Interviewer: The target is a BolA family transcriptional regulator from Cyanophyceae.

Its sequence is: MDATATIKTILQEKIGATIVEIEDRSDLHKHHQGRMNAPVGSGHYDAIVVAASFAGKTMMQQHRMVYAALSDQMQTTIHALSLKTYTPEQWQQI

The starting nanobody is: EVQLVESGGGVVQPGGSLRLSCAASGFTVGSSIMSWVRQAPGKGPEWVSRIFSSAGLTYYADSVKGRFTISRDNSKNTLYLQMNSLRPEDTALYYCARWAFSLGRFTSSSQGTLVTVSS

This is the structural model for those sequences.
């Protein structure tokens, strides 16, 4: 199971996320000089996470829920993680 | 410069089909989150379908489920919307949009393509 599939599974299980969309950003920067980890994921991810459990929480609280659920991955496979978090209602309106 | 150019709109009878195209430049469709959006006369924009970069997952508004199919052709850098069993309420200006992660929203610079479903 690759890193993005693992992240998706954890968020589905721990947060009840109904949508988890993850992009490995290494392909957006393939012209980087001195690419030491280029062929295998950069550890830099953009993620959209949609969960009903985010209701009533600030963006910072929502982000903390995600980081807490992924604490092991943040120490191993994730070098940087940028988040956009939404409730299902918010996601339908954007 | 990011550009999106839609085509394939026209006038069809109820029950008919159309295939819309959205040709993209300045970014890669296959690694982007993309959406089709429509705006009926006198109404606000309504998203219709989304295709996500991971695993190519697709999502549809309830009003079009089972009738519309979003797809992409990475060799042509083009997004498609196959619209079947068209109804008069599908009449709208259709345009494609891409997810701008830094902005947290779908964006489009295009004018769209008009679909008219008339009896």

All structures and outcomes here are computed, not measured.

The first step makes two binder swaps, Ile33Leu and Tyr59Arg. What happens?

Designer: Ile33 only grazes the target's Ile48, while Tyr59 rests against its Ile19. The pair ranks far better and becomes the baseline. Leu33 lies against target Glu21 and Trp91, while Arg59 merely brushes Thr18 and Ile19. Elsewhere, binder Phe106 gains contact with target Ile94, and hydrogen bonds to the target backbone at Trp91 and Gln92 disappear. Leucine's shape may fit better, though neither swap is tested alone.

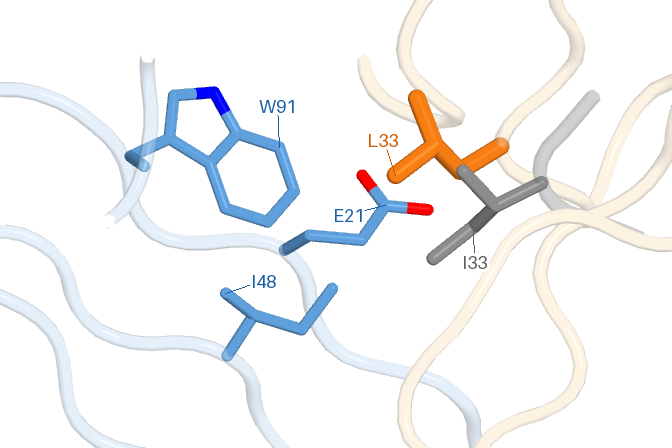
Ile33Leu, with the old side chain gray, the new one orange, and target Glu21, Ile48 and Trp91 blue. These views use one predicted model apiece and draw its polar contacts as dashes; the discussion ignores those that don't recur across predictions.

Interviewer: What about Leu33Arg with Phe106Tyr?

Designer: These alter the side chains touching target Glu21, Trp91 and Ile94. The variant falls far behind in the prediction, with no reliable placement on the target. Burying arginine's charge may be costly, even beside a glutamate.

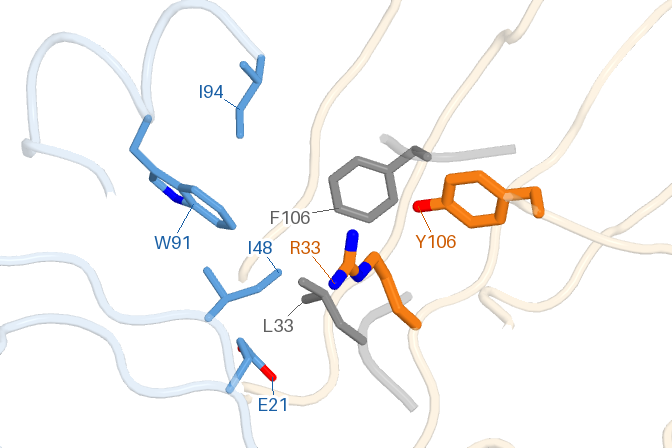
Leu33Arg and Phe106Tyr, with target Glu21, Trp91 and Ile94.

Interviewer: And Leu33Gly with Phe106Tyr?

Designer: The same contacts are at stake, and this is also expected to hurt badly. No convincing complex emerges. Glycine probably leaves a hollow, but the shared tyrosine could contribute to both results.

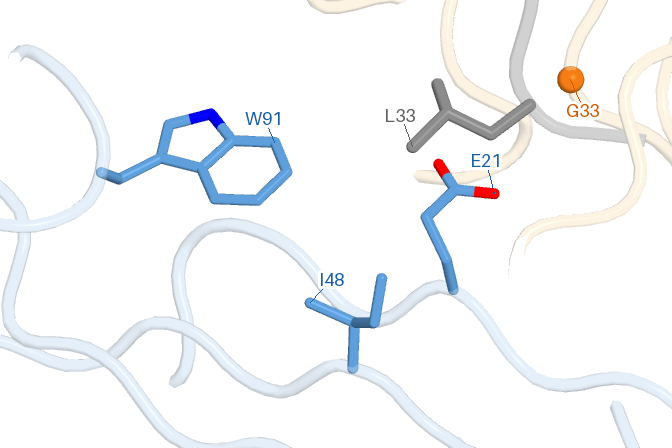
Leu33Gly, with target Glu21, Ile48 and Trp91.

Interviewer: How do Ser32Lys and Arg50Tyr fare?

Designer: Ser32 skims target Glu21, and Arg50 hydrogen-bonds to the backbone of target Ile94. The pair ranks worse. Lys32 forms a salt bridge with target Glu23, and Tyr50 both touches and hydrogen-bonds to target Trp91. Those gains may not repay the loss of arginine's backbone bond.

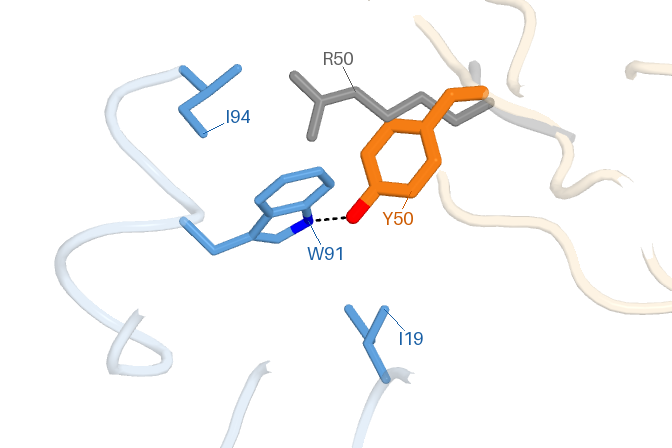
Arg50Tyr, with target Ile19, Trp91 and Ile94.

Interviewer: Suppose the swaps are Ser31Asn and Arg50Asp?

Designer: Ser31 just reaches target Glu23, and Arg50 has that backbone bond. The change is predicted to be very harmful, and the binder's position becomes uncertain. Aspartate is short, negative and unable to donate arginine's hydrogen bonds, which may explain it.

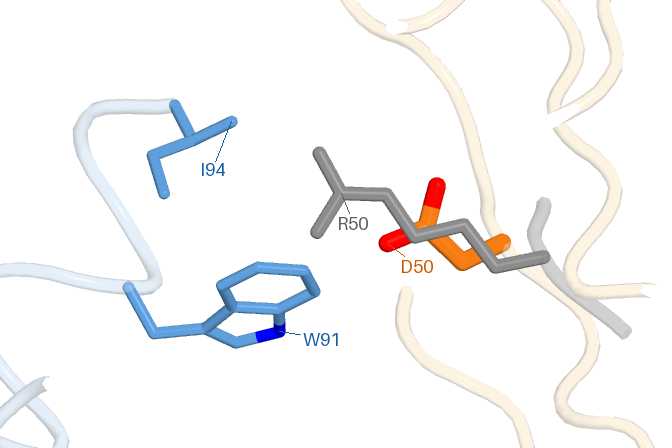
Arg50Asp, with target Trp91 and Ile94.

Interviewer: What do Leu33Ile and Phe101Tyr do?

Designer: Leu33 meets target Glu21 and Trp91, while Phe101 covers the target's strands at Asp46, Ala47, Ser82, Leu83 and Lys84. This step ranks far worse and yields no dependable structure. Perhaps that patch has trouble accommodating an added hydroxyl.

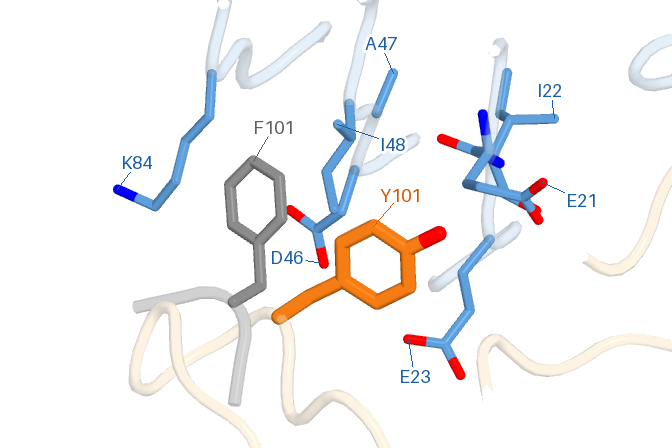
Phe101Tyr, with target Asp46, Ala47 and Lys84.

Interviewer: And Leu33Ile with Phe52Tyr?

Designer: Phe52 shares target Glu21 and Trp91 with the leucine, and also touches Ile19. The pair comes out behind in the prediction. Yet both positions keep their partners, Tyr52 adds a hydrogen bond to target Trp91, and binder Trp47, Arg50 and Ser54 gain hydrogen bonds too. The contacts don't explain the decline.

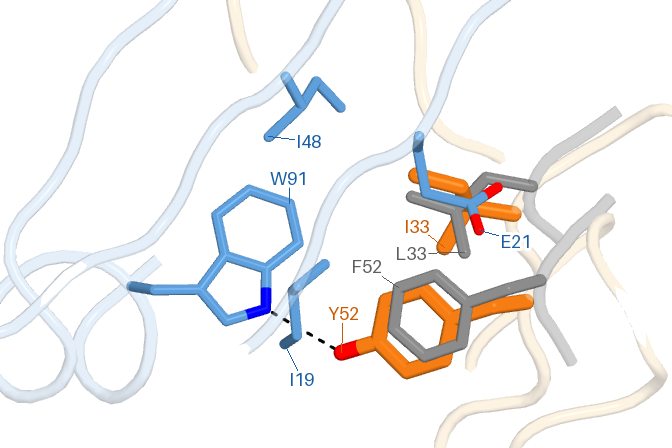
Phe52Tyr and Leu33Ile, with target Ile19, Glu21 and Trp91.

Interviewer: What happens with Phe52Lys and Phe101Met?

Designer: One ring lies by target Ile19 and Trp91, the other by Ala47 and Leu83. Replacing both is predicted to diminish binding sharply, with no clear docking arrangement. Flexible chains probably cover these surfaces less well than flat rings.

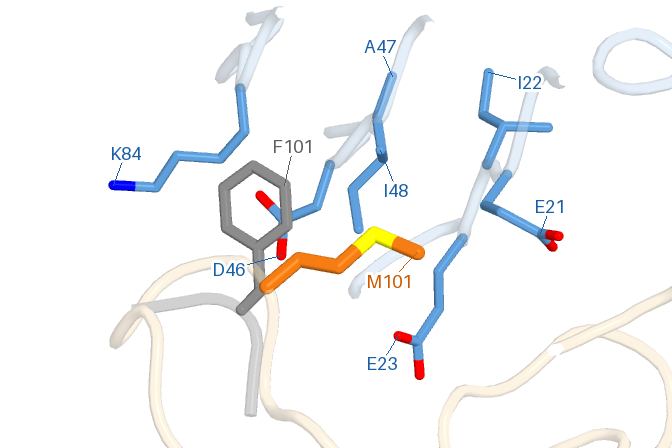
Phe101Met, with target Asp46, Ala47 and Lys84.

Interviewer: And Phe52Val with Phe101Ala?

Designer: The same rings leave the same patches, and the design ranks far worse. Its contacts can't be assigned reliably. Both replacements are nonpolar, but likely too small to fill the space.

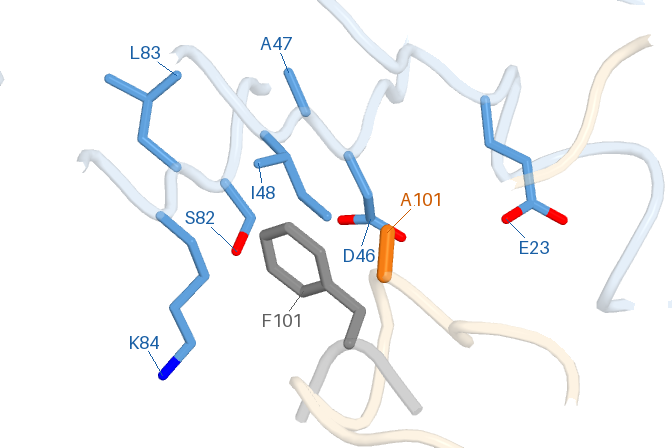
Phe101Ala, with target Asp46, Ala47, Ser82, Leu83 and Lys84.

Interviewer: How about Ser32Arg and Phe52Leu?

Designer: Ser32 sits at the edge of target Glu21, and Phe52 against Ile19, Glu21 and Trp91. These swaps are expected to hurt. Leu52 keeps those partners and Arg32 makes a salt bridge with target Glu23, but the binder sits differently, possibly fitting less well overall.

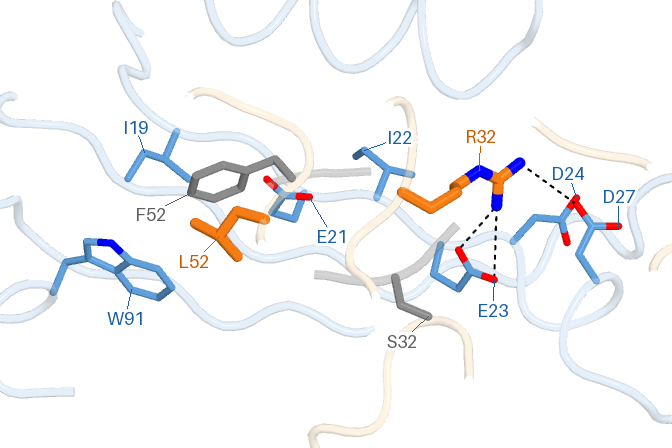
Phe52Leu and Ser32Arg, with target Ile19, Glu21, Glu23 and Trp91.

Interviewer: Where do Phe101Tyr and Gly104Asn land?

Designer: Phe101 occupies its strand patch, and Gly104 lightly touches target Lys84 and Tyr86. The prediction puts the pair far behind, without a trustworthy complex. The hydroxyl is again a suspect, though asparagine might also strain the binder's loop.

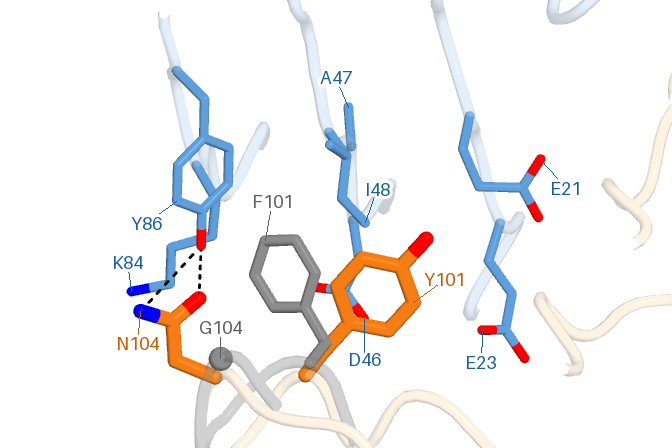
Phe101Tyr and Gly104Asn, with target Asp46, Lys84 and Tyr86.

Interviewer: What of Ser54Tyr with Phe101Tyr?

Designer: Ser54 hydrogen-bonds to Lys8 in a target helix, and Phe101 spans the strands. This ranks far worse. Tyr54 lies against target Lys8, Val20 and Glu21, bonding to the Val20 backbone. Tyr101 keeps target Asp46 and Ala47 but trades Ser82, Leu83 and Lys84 for Glu23 and Ile48. Leaving that strand without a substitute ring may be the cost.

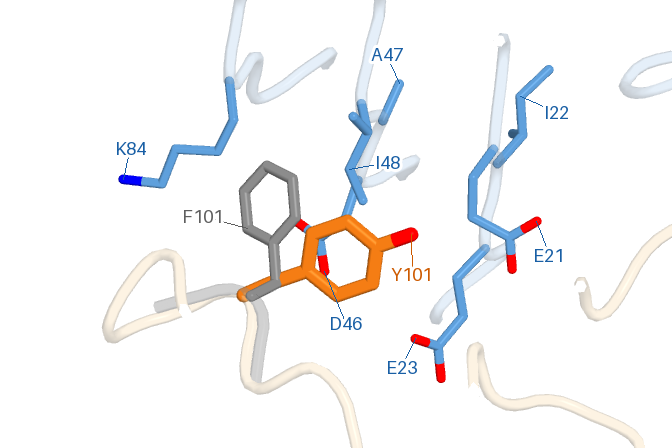
Phe101Tyr, with target Glu23, Asp46, Ile48 and Lys84.

Interviewer: And Phe52Ser with Phe101Tyr?

Designer: These change the rings by target Trp91 and Ala47, and are predicted to be very harmful. No placement is convincing. Serine probably gives up much nonpolar contact, on top of any trouble from the tyrosine.

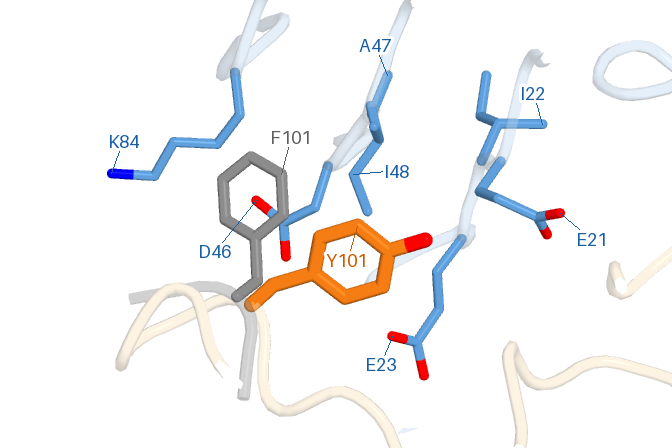
Phe101Tyr, with target Asp46, Ala47 and Ile48.

Interviewer: What follows from Trp99Tyr and Phe101Leu?

Designer: Trp99 bridges target Ile48, Trp91 and Ile94, while Phe101 covers the neighbouring strand patch. Predicted binding drops steeply, and the new contacts are unclear. Shrinking both side chains plausibly loosens the core of the interface.

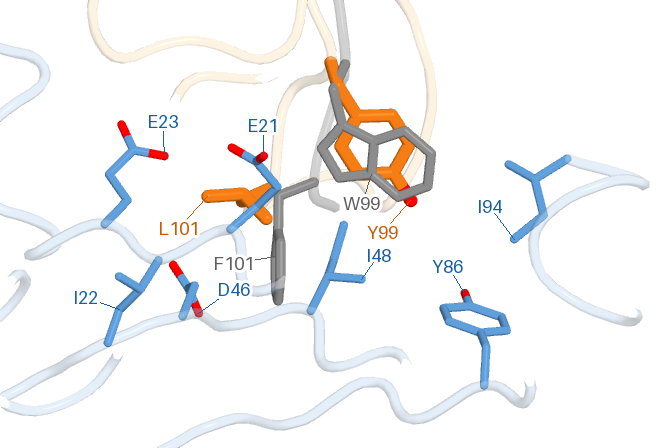
Phe101Leu and Trp99Tyr, with target Asp46, Ile48 and Ile94.

Interviewer: How does Ser32Phe with Trp99Leu compare?

Designer: Ser32 hardly contacts target Glu21, whereas Trp99 fills that hydrophobic site. The variant ranks far worse, with no well-defined complex. Leucine probably cannot span what tryptophan does, though the added bulk at binder position 32 may matter too.

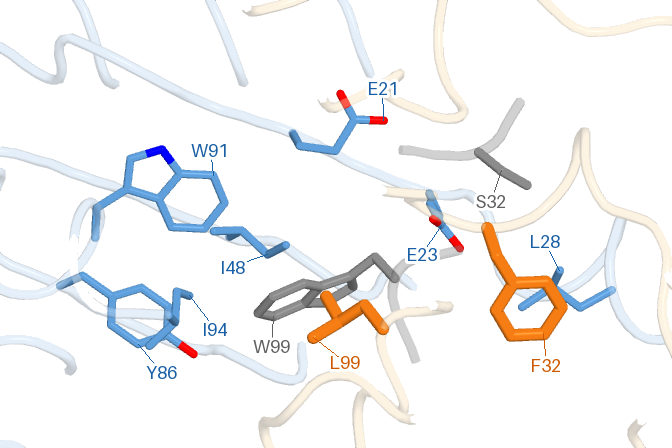
Trp99Leu and Ser32Phe, with target Glu21, Ile48, Trp91 and Ile94.

Interviewer: What about Phe52Leu and Phe106Trp?

Designer: Phe52 touches target Ile19, Glu21 and Trp91, and Phe106 leans on target Ile94. This is expected to hurt greatly, and the docking is uncertain. Leu52 fares less badly alongside Arg32, hinting that the larger ring adds a penalty or that the arginine compensates.

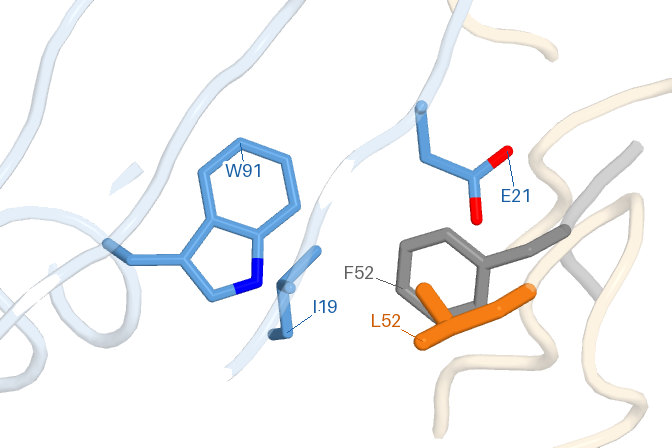
Phe52Leu, with target Ile19, Glu21 and Trp91.

Interviewer: And Leu33Val with Thr107Arg?

Designer: Leu33 rests on target Glu21 and Trp91, while Thr107 has no consistent partner. The pair comes out far behind in the prediction. Val33 keeps Glu21 but loses Trp91, and Arg107 finds no lasting contact, so valine's shorter reach is the likelier cause. The baseline still carries only Ile33Leu and Tyr59Arg.

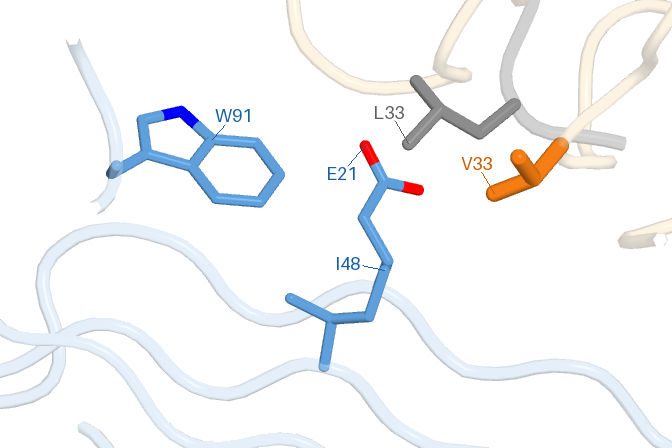
Leu33Val, with target Glu21, Ile48 and Trp91.

Interviewer: What do Phe52Tyr and Gly104Trp do?

Designer: Phe52 sits on target Ile19, Glu21 and Trp91, and Gly104 brushes target Lys84 and Tyr86. This step ranks better and becomes the baseline. Tyr52 keeps its partners and hydrogen-bonds to Trp91. Trp104 covers target Asp46, Ala47, Ser82, Leu83 and Lys84, while binder Phe101 leaves the Ser82 strand and reaches target Glu21. Binder Trp47 and Ser53 gain hydrogen bonds to the target's Gln92 backbone and Lys8, respectively. Broader aromatic coverage probably helps, though neither swap is isolated.

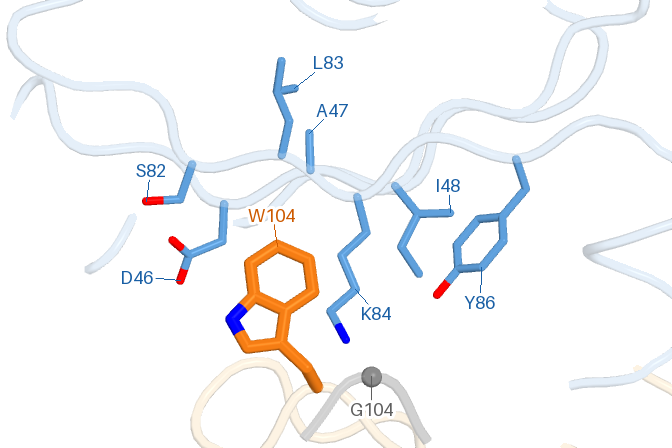
Gly104Trp, with target Asp46, Ala47, Ser82, Leu83 and Lys84.

Interviewer: Which design ranks best overall?

Designer: The one carrying Ile33Leu, Phe52Tyr, Tyr59Arg and Gly104Trp. It ranks far better than the start, and its interface is confidently predicted.

Its sequence is: EVQLVESGGGVVQPGGSLRLSCAASGFTVGSSLMSWVRQAPGKGPEWVSRIYSSAGLTRYADSVKGRFTISRDNSKNTLYLQMNSLRPEDTALYYCARWAFSLWRFTSSSQGTLVTVSS

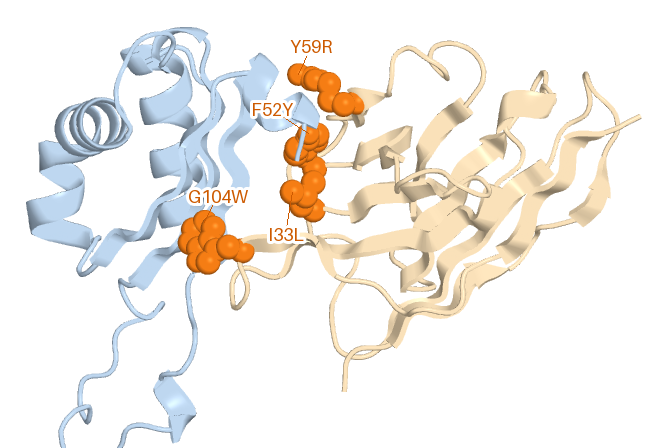
The final complex, with the target pale blue, the binder pale orange and side chains that differ from the start as orange spheres.

Interviewer: So what does this target want from a binder?

Designer: The predictions favor large aromatic side chains across its strands and around its Trp91. That means binder Trp99 against target Ile48, Trp91 and Ile94, with binder Phe101 and Trp104 sharing the strand surface. Beside target Glu21 and Trp91, they favor leucine at binder position 33 and tyrosine or phenylalanine at 52. Binder Trp47 and Arg50 supply hydrogen bonds to the target's C-terminal backbone, and Ser53 bonds to its Lys8 and Glu21.

Because the swaps come in pairs, individual blame is tentative. Still, the predictions argue against replacing binder Leu33, Arg50, Trp99 or Phe101, even with close relatives, or removing the ring at 52. A new salt bridge to target Glu23 does not make up for the changes that accompany it.